Side-chain changes in a minibinder against CheW

The starting design was a 92-residue minibinder that lay mainly across the strands of its target, the chemotaxis protein CheW from Betaproteobacteria. All structures and binding effects described here came from computation, not measurement.

Target sequence: MNTREILSTFYVGDFYCGIHTKEVIELTKELEVTPVPLAPASILGLLNLRGQIVTAIDMRARLSCEPRKMSPDSIGIFYKQSDNLFSFVVNSVSEILELDQENFEPPPSNLASSALDFVAGVYKMPGRLLLVLNPSKLISGITLDHSM

Starting design: GKEELIDEIIKLLKEVLGVKIPRSLYEGLDEEDLKELLDIAKRIEENPSDEIEEEFAKKFSKASRRNDPSKYKDNIGPYHIVFLFYRLKRSQ

Modelled complex:
Amino acid sequence: MNTREILSTFYVGDFYCGIHTKEVIELTKELEVTPVPLAPASILGLLNLRGQIVTAIDMRARLSCEPRKMSPDSIGIFYKQSDNLFSFVVNSVSEILELDQENFEPPPSNLASSALDFVAGVYKMPGRLLLVLNPSKLISGITLDHSM
Amino acid sequence: GKEELIDEIIKLLKEVLGVKIPRSLYEGLDEEDLKELLDIAKRIEENPSDEIEEEFAKKFSKASRRNDPSKYKDNIGPYHIVFLFYRLKRSQ
């Protein structure tokens, strides 16, 4: 039996990243984000998805990439944990990939420390690494960072 | 058989829309559902439109939910996400 997984892949600065497609509940470019005063740096603000409040996360800030304003091409990748909705705002999407977990490797020891906490492992691709992100880790600490 | 139906659907969607639905997502579907999906794919090939594309995605999602066991390890998210993904990719 195969041990394959399906990833939604995208770019955050120079990082080539993926999240399991089964964990993605929505994708859209319609990102009308309302800033939240005094929010942690990785929080763009709040947005409304069909009547539900969503915390928008700046993935560049979350991975300590060089800052850049949201562009009209930015895409929100939506994730739900329990009753809480999050949107990972990224630069662009790449491909839906089906990969053999036999080729999945632990994060390399020389991976930048800013990304290491969020990377479950990697796939070696032609000319680059695909960083498989753990979305539960991406949202961890955000609730701890909401204090003033 | 089913493999030939899957091959034809994959070819049509890739050539017309650049949509690459992983083959494993088709393999859980029965032949009747695959025939319906192929019919819609042929309509997409003749007259691509967002409306027909959405029809394909809805049928795919419905067929996939029928075949998704409540407790199996390969829980795959909504198939319409793949179509949304590529629609957004095309708009970039």
């Amino acid at each position: 039996m195969n041990t394959r997984e399906i990833l939604s892949t995208f770019y955050v600065g120079d990082f080539y990243c993926g999240i399991h497609t089964k964990e993605v509940i929505e994708l859209t470019k319609e990102l009308e984000v309302t800033p939240v005063p005094l929010a942690p740096a990785s929080i763009l603000g709040l947005l409304n998805l069909r009547g539900q409040i969503v915390t928008a996360i700046d993935m560049r800030a979350r991975l300590s990439c060089e800052p850049r304003k949201m562009s009209p091409d930015s895409i929100g990748i939506f994730y739900k944990q329990s009753d809480n909705l999050f949107s990972f705002v990224v630069n662009s999407v790449s491909e839906i990939l089906e990969l053999d977990q036999e080729n999945f490797e632990p994060p390399p020891s020389n991976l930048a420390s800013s990304a290491l906490d969020f990377v479950a492992g990697v796939y070696k691709m032609p000319g680059r690494l695909l960083l498989v992100l753990n979305p539960s880790k991406l949202i961890s600490g955000i609730t701890l960072d909401h204090s003033m | 058989g089913k493999e030939e139906l899957i091959d034809e659907i994959i070819k049509l969607l890739k050539e017309v829309l650049g949509v690459k639905i992983p083959r494993s997502l088709y393999e859980g579907l029965d032949e009747e559902d695959l025939k319906e999906l192929l019919d819609i794919a042929k309509r997409i090939e003749e007259n691509p439109s967002d409306e027909i594309e959405e029809e394909f995605a809805k049928k795919f999602s419905k067929a996939s939910r029928r075949n998704d066991p409540s407790k199996y390890k390969d829980n795959i998210g909504p198939y319409h996400i793949v179509f949304l993904f590529y629609r957004l990719k095309r708009s970039q």

The binder's fifth helix supplied most of the interface, with Ile81, Leu84, Phe85 and Leu88 around target residues 24 to 29, and Phe85, Tyr86 and Lys89 along target residues 93 to 96. Binder residues 20 to 25 met the target's Ile6, Glu95, Ile96 and Glu98. Each trial altered the best design so far, called the parent.

With glutamine in place of Asn75 and tryptophan in place of Tyr86, the binder was predicted to grip more loosely than the parent. Position 75, in the fifth helix, had no steady contact before or after. Tyr86 had hydrogen-bonded to the target's Glu95 and Ile96 backbone, whereas tryptophan held no lasting contact and the binder sat differently.

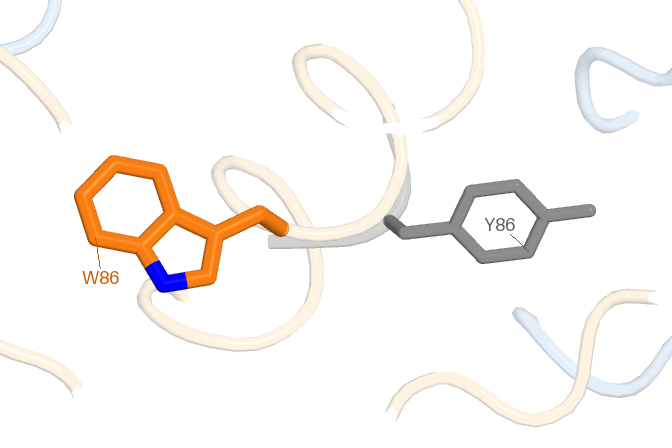
Tryptophan (orange) in place of Tyr86 (gray), with the old binder overlaid on the new pose and no target residue (otherwise blue) near enough to draw. These views use one predicted model apiece and draw its polar contacts as dashes; a bond that most other predictions lack is treated as absent in the text.

The variant with glutamine in place of Pro22 and valine in place of Ser24 was a far weaker predicted binder, with no reliable placement. The loop proline had rested on the target's Ile6, Ile96 and Glu98. Ser24, in the second helix, had given Glu98 a hydrogen bond that valine's side chain cannot make.

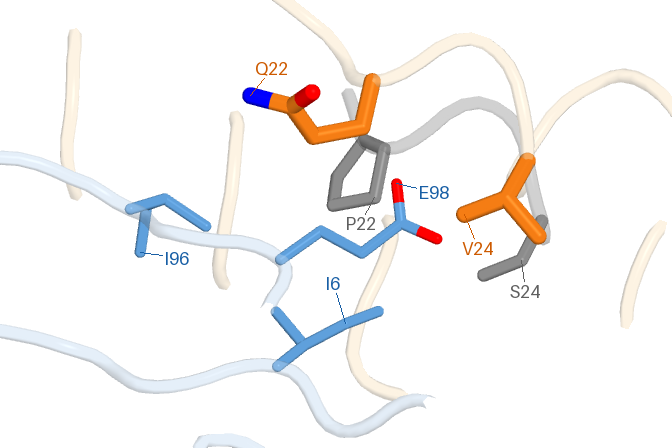
Glutamine in place of Pro22 and valine in place of Ser24, with target Ile6, Ile96 and Glu98.

Lysine in place of Leu88 sharply reduced predicted binding and left the pose uncertain. Leucine had nestled against the target's Leu27, Thr28, Lys29 and Ile75. A positive charge probably suited neither the hydrophobic side chains nor the neighboring lysine.

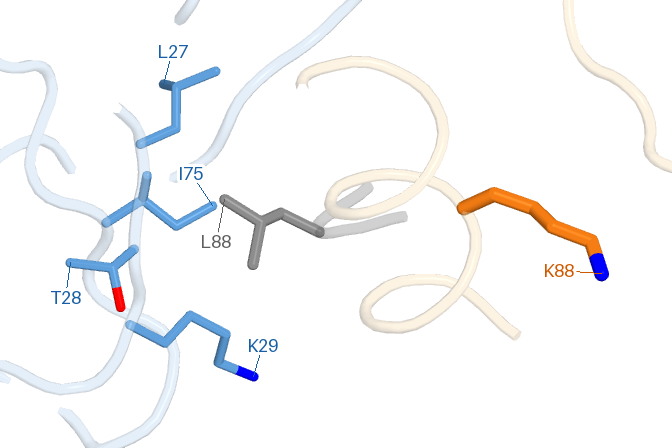
Lysine in place of Leu88, overlaid on the parent's pose, with target Leu27, Thr28, Lys29 and Ile75.

Once methionine was put in place of Leu25 and leucine in place of Phe85, the modelled grip was far looser, with no dependable pose. Leu25 had touched the target's Ile6, while the Phe85 ring had spanned Ser8, Leu27 and Val93 through Ile96. Leucine may have underfilled that site, although neither change was tested alone.

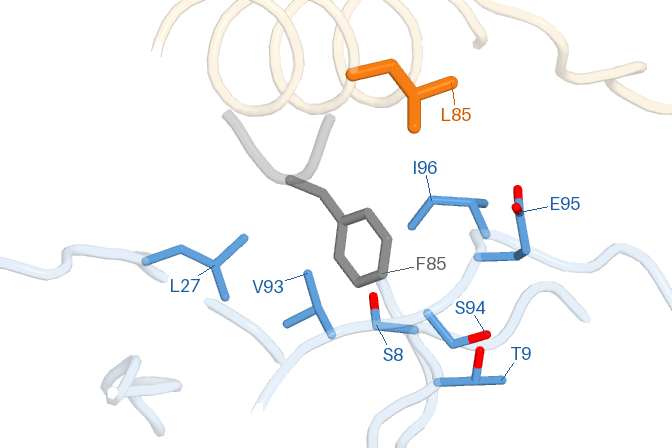
Leucine in place of Phe85, overlaid on the parent's pose, with target residues including Ser8, Leu27, Val93 and Ile96.

The variant with tryptophan in place of Phe85 and alanine in place of Gln92 was expected to be a much weaker binder, and could not be placed with confidence. The larger ring may have crowded the site. Alanine also removed the terminal side chain, which had lain against the target's Ile75 and Ser92 while the residue hydrogen-bonded to the Val93 backbone.

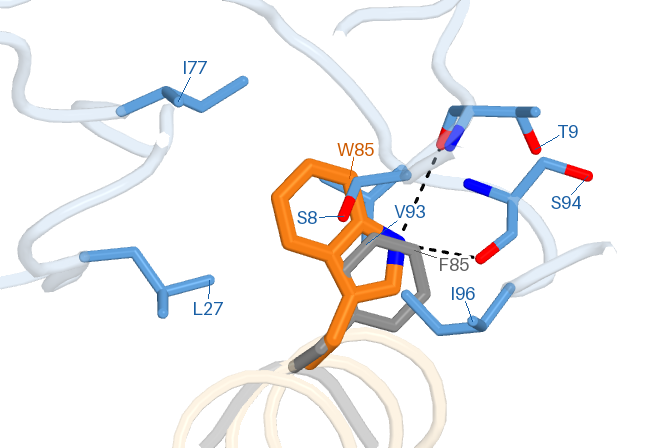
Tryptophan in place of Phe85, with target residues including Ser8, Leu27, Val93 and Ile96.

For arginine in place of Ser24 with asparagine in place of Lys89, the prediction was a large loss of binding, without a settled pose. Besides giving up serine's bond to the target's Glu98, the pair removed a lysine that had run along Val93 and Ser94, hydrogen-bonded to the Ser94 backbone and formed a salt bridge with Glu95. Short, neutral asparagine could not supply that bridge.

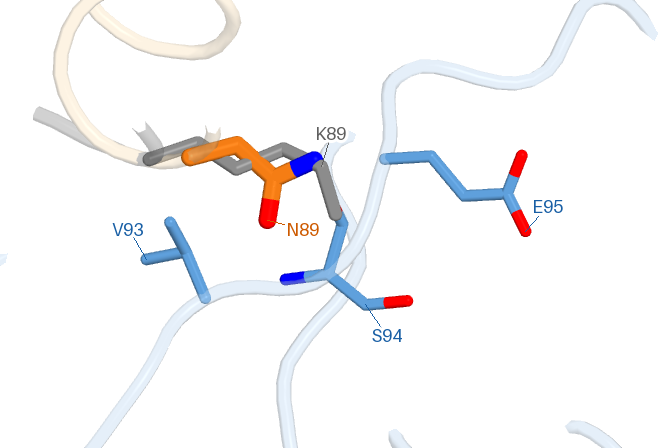
Asparagine in place of Lys89, with target Val93, Ser94 and Glu95.

With phenylalanine in place of Leu88, the binder was predicted to hold less tightly than the parent. The ring kept leucine's partners, and the binder's Tyr72 and Asn75 gained target contacts. However, Phe85 lost the target's Leu27, Lys89 lost Val93 and Gln92 lost Ile75, suggesting that the extra bulk displaced its neighbors.

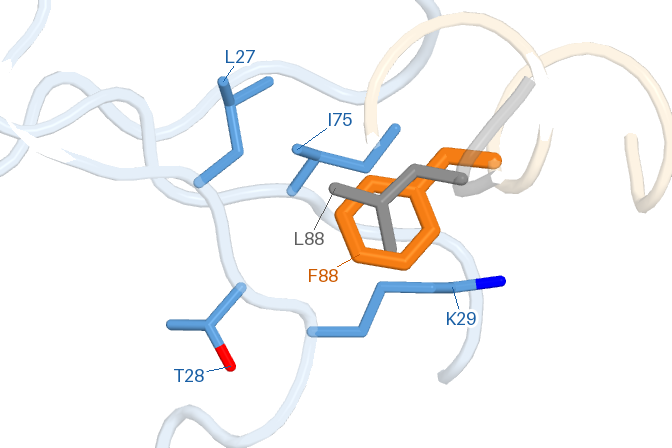
Phenylalanine in place of Leu88, with target Leu27, Thr28, Lys29 and Ile75.

The variant with leucine in place of Phe85 and histidine in place of Lys89 was computed to be a far weaker binder, and its position was unresolved. It gave up both the broad ring and the long, charged side chain that reached the target's Glu95. Histidine is shorter and mostly neutral, so either loss could have mattered.

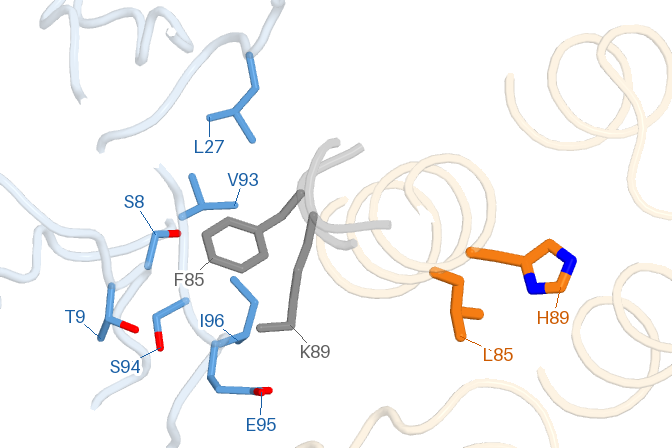
Leucine in place of Phe85 and histidine in place of Lys89, overlaid on the parent's pose, with target residues including Leu27 and Val93 through Ile96.

Tryptophan in place of Tyr86, this time alone, reduced predicted binding. Tyrosine's contacts with the target's Glu95 and Ile96 disappeared, the pose shifted, and the binder's Lys20 and Lys89 both lost their salt bridges to Glu95. The bulkier ring, lacking a hydroxyl, apparently fitted this strand poorly.

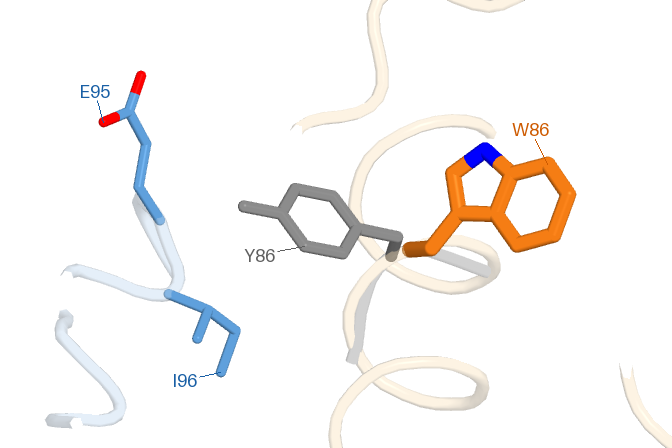
Tryptophan in place of Tyr86, with target Glu95 and Ile96.

Once valine stood in place of Tyr86 and asparagine in place of Gln92, the expected grip was far looser and no trustworthy pose emerged. Both parent residues had hydrogen-bonded to the target's backbone, at Ile96 and Val93 respectively, and the shorter replacements may have failed to reach it.

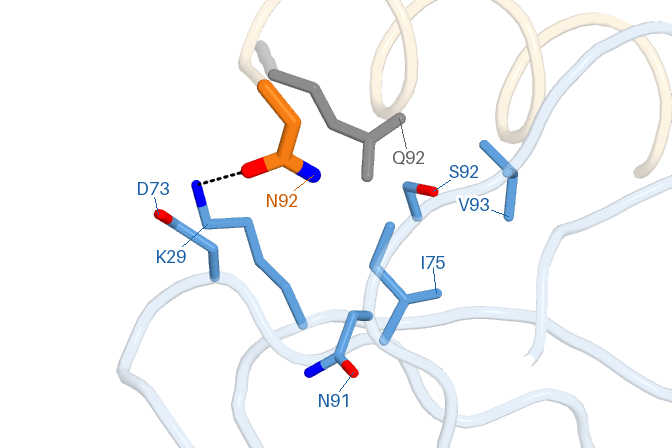
Asparagine in place of Gln92, with target residues including Ile75, Ser92 and Val93.

The variant with valine in place of Leu84 was a stronger predicted binder and became the parent. Both side chains rested on the target's Leu27, so the contacts did not explain the gain.

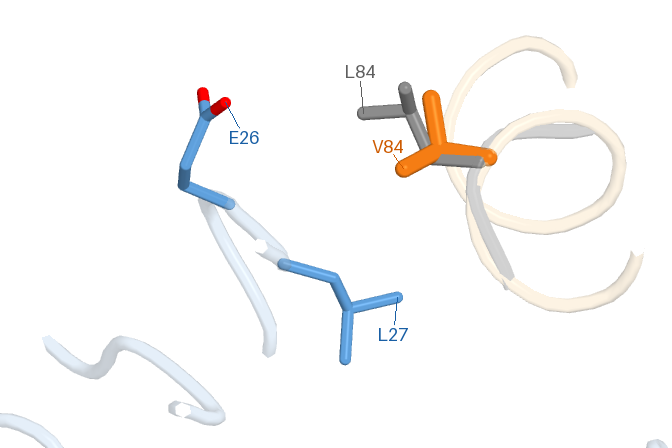
Valine in place of Leu84, with target Glu26 and Leu27.

Serine in place of Phe85 with tyrosine in place of Ser91 greatly reduced predicted binding, leaving no credible placement. Small, polar serine presumably left the ring's largely hydrophobic site empty. The other change replaced a residue at the end of the fifth helix that had hydrogen-bonded to the target's Lys29.

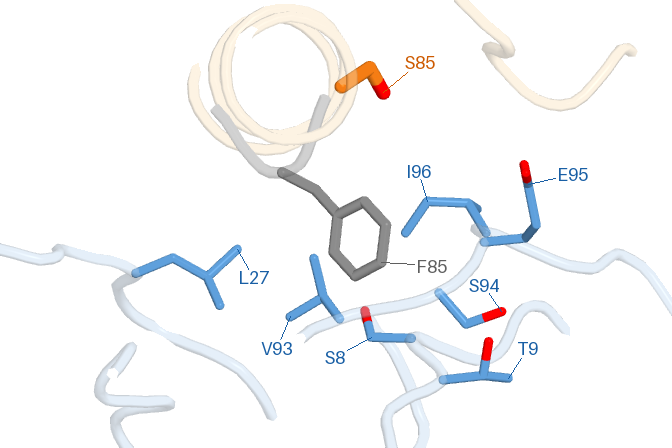
Serine in place of Phe85, overlaid on the parent's pose, with target residues including Ser8, Leu27, Val93 and Ile96.

With phenylalanine in place of His80 and tyrosine in place of Phe85, the binder was modelled to grip far more loosely than the parent. Position 80 had no steady target contact either way. Tyr85 kept the ring's packing and added hydrogen bonds to the backbone of the target's Thr9, Ser94 and Glu95, while Ser91 lost a bond to Lys29. These contacts did not account for so large a drop.

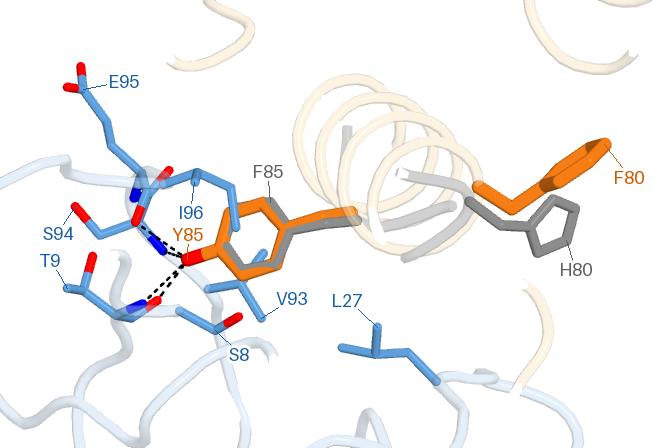
Tyrosine in place of Phe85 and phenylalanine in place of His80, with target residues including Thr9, Ser94 and Glu95.

The variant with phenylalanine in place of Pro78 and arginine in place of Lys89 was predicted to be a far stronger binder, and both changes were carried forward. Pro78, in the fifth helix, had touched only the target's Thr21, whereas the ring also reached Ile6. Arginine retained lysine's contacts, including the Glu95 salt bridge. Meanwhile Pro22 lost the target's Ile96, Ile81 lost Thr21, and Tyr86 lost its hydrogen bond to Glu95. Added hydrophobic cover was a plausible cause of the gain, but neither change was isolated.

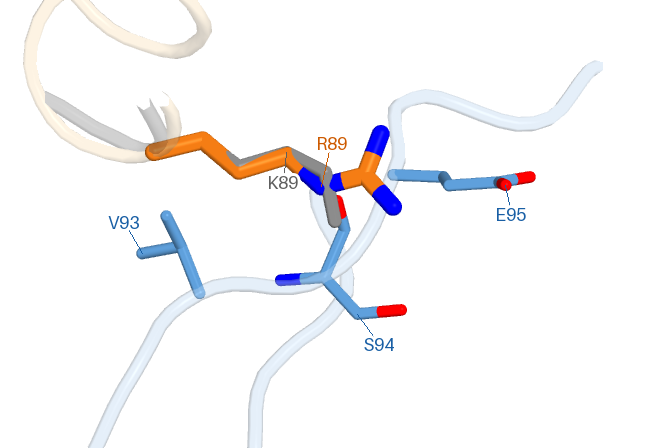
Arginine in place of Lys89, with target Val93, Ser94 and Glu95.

Leucine in place of Ile81 lowered predicted binding. It kept the target's Val24 and Glu26 and added Leu27, while the binder's Gln92 regained Ile75. The added contacts offered no explanation, though isoleucine's branching may have fitted better.

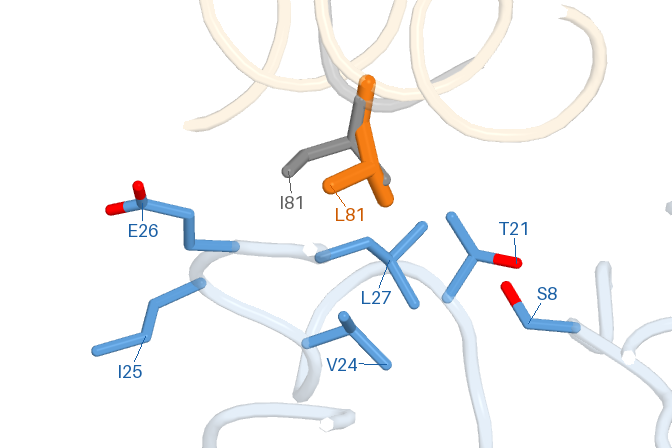
Leucine in place of Ile81, with target residues including Val24, Glu26 and Leu27.

Once isoleucine was put in place of Leu25 and phenylalanine in place of Arg89, the computed grip was far looser and the pose indeterminate. Isoleucine reshaped the side chain that had met the target's Ile6, and phenylalanine could supply neither arginine's charge for Glu95 nor a side-chain hydrogen bond.

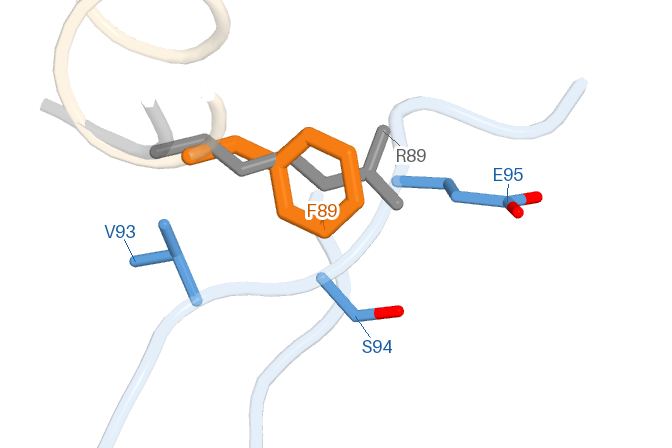
Phenylalanine in place of Arg89, with target Val93, Ser94 and Glu95.

The best design overall carried phenylalanine in place of Pro78, valine in place of Leu84 and arginine in place of Lys89. It was predicted to bind far better than the start, with a confidently modelled interface.

Final design: GKEELIDEIIKLLKEVLGVKIPRSLYEGLDEEDLKELLDIAKRIEENPSDEIEEEFAKKFSKASRRNDPSKYKDNIGFYHIVFVFYRLRRSQ

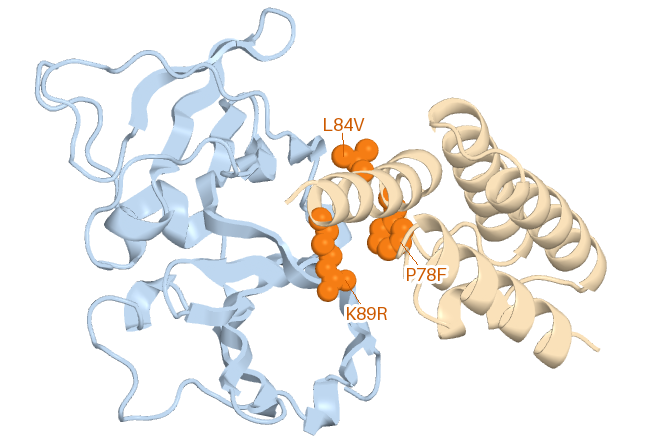
The final complex, with the target pale blue, the binder pale orange and the changed side chains as orange spheres.

For this target, the predictions favored a closely fitted hydrophobic face on the binder's fifth helix: isoleucine at 81, valine at 84, phenylalanine at 85 and leucine at 88, around the target's Val24 to Lys29. Along the target's Val93 to Ile96, they favored tyrosine at 86 and a long, positive side chain at 89. Arginine there did best, jointly with phenylalanine at 78 over the target's Ile6 and Thr21. The binder's Lys20, Pro22, Ser24, Leu25 and Gln92 completed the interface, though their individual worth was untested.

The clearest changes to avoid were lysine or phenylalanine at 88, tryptophan at 86 and leucine at 81. Every variant that replaced Phe85 or removed the positive charge at 89 also had far weaker predicted binding, although each carried a second change.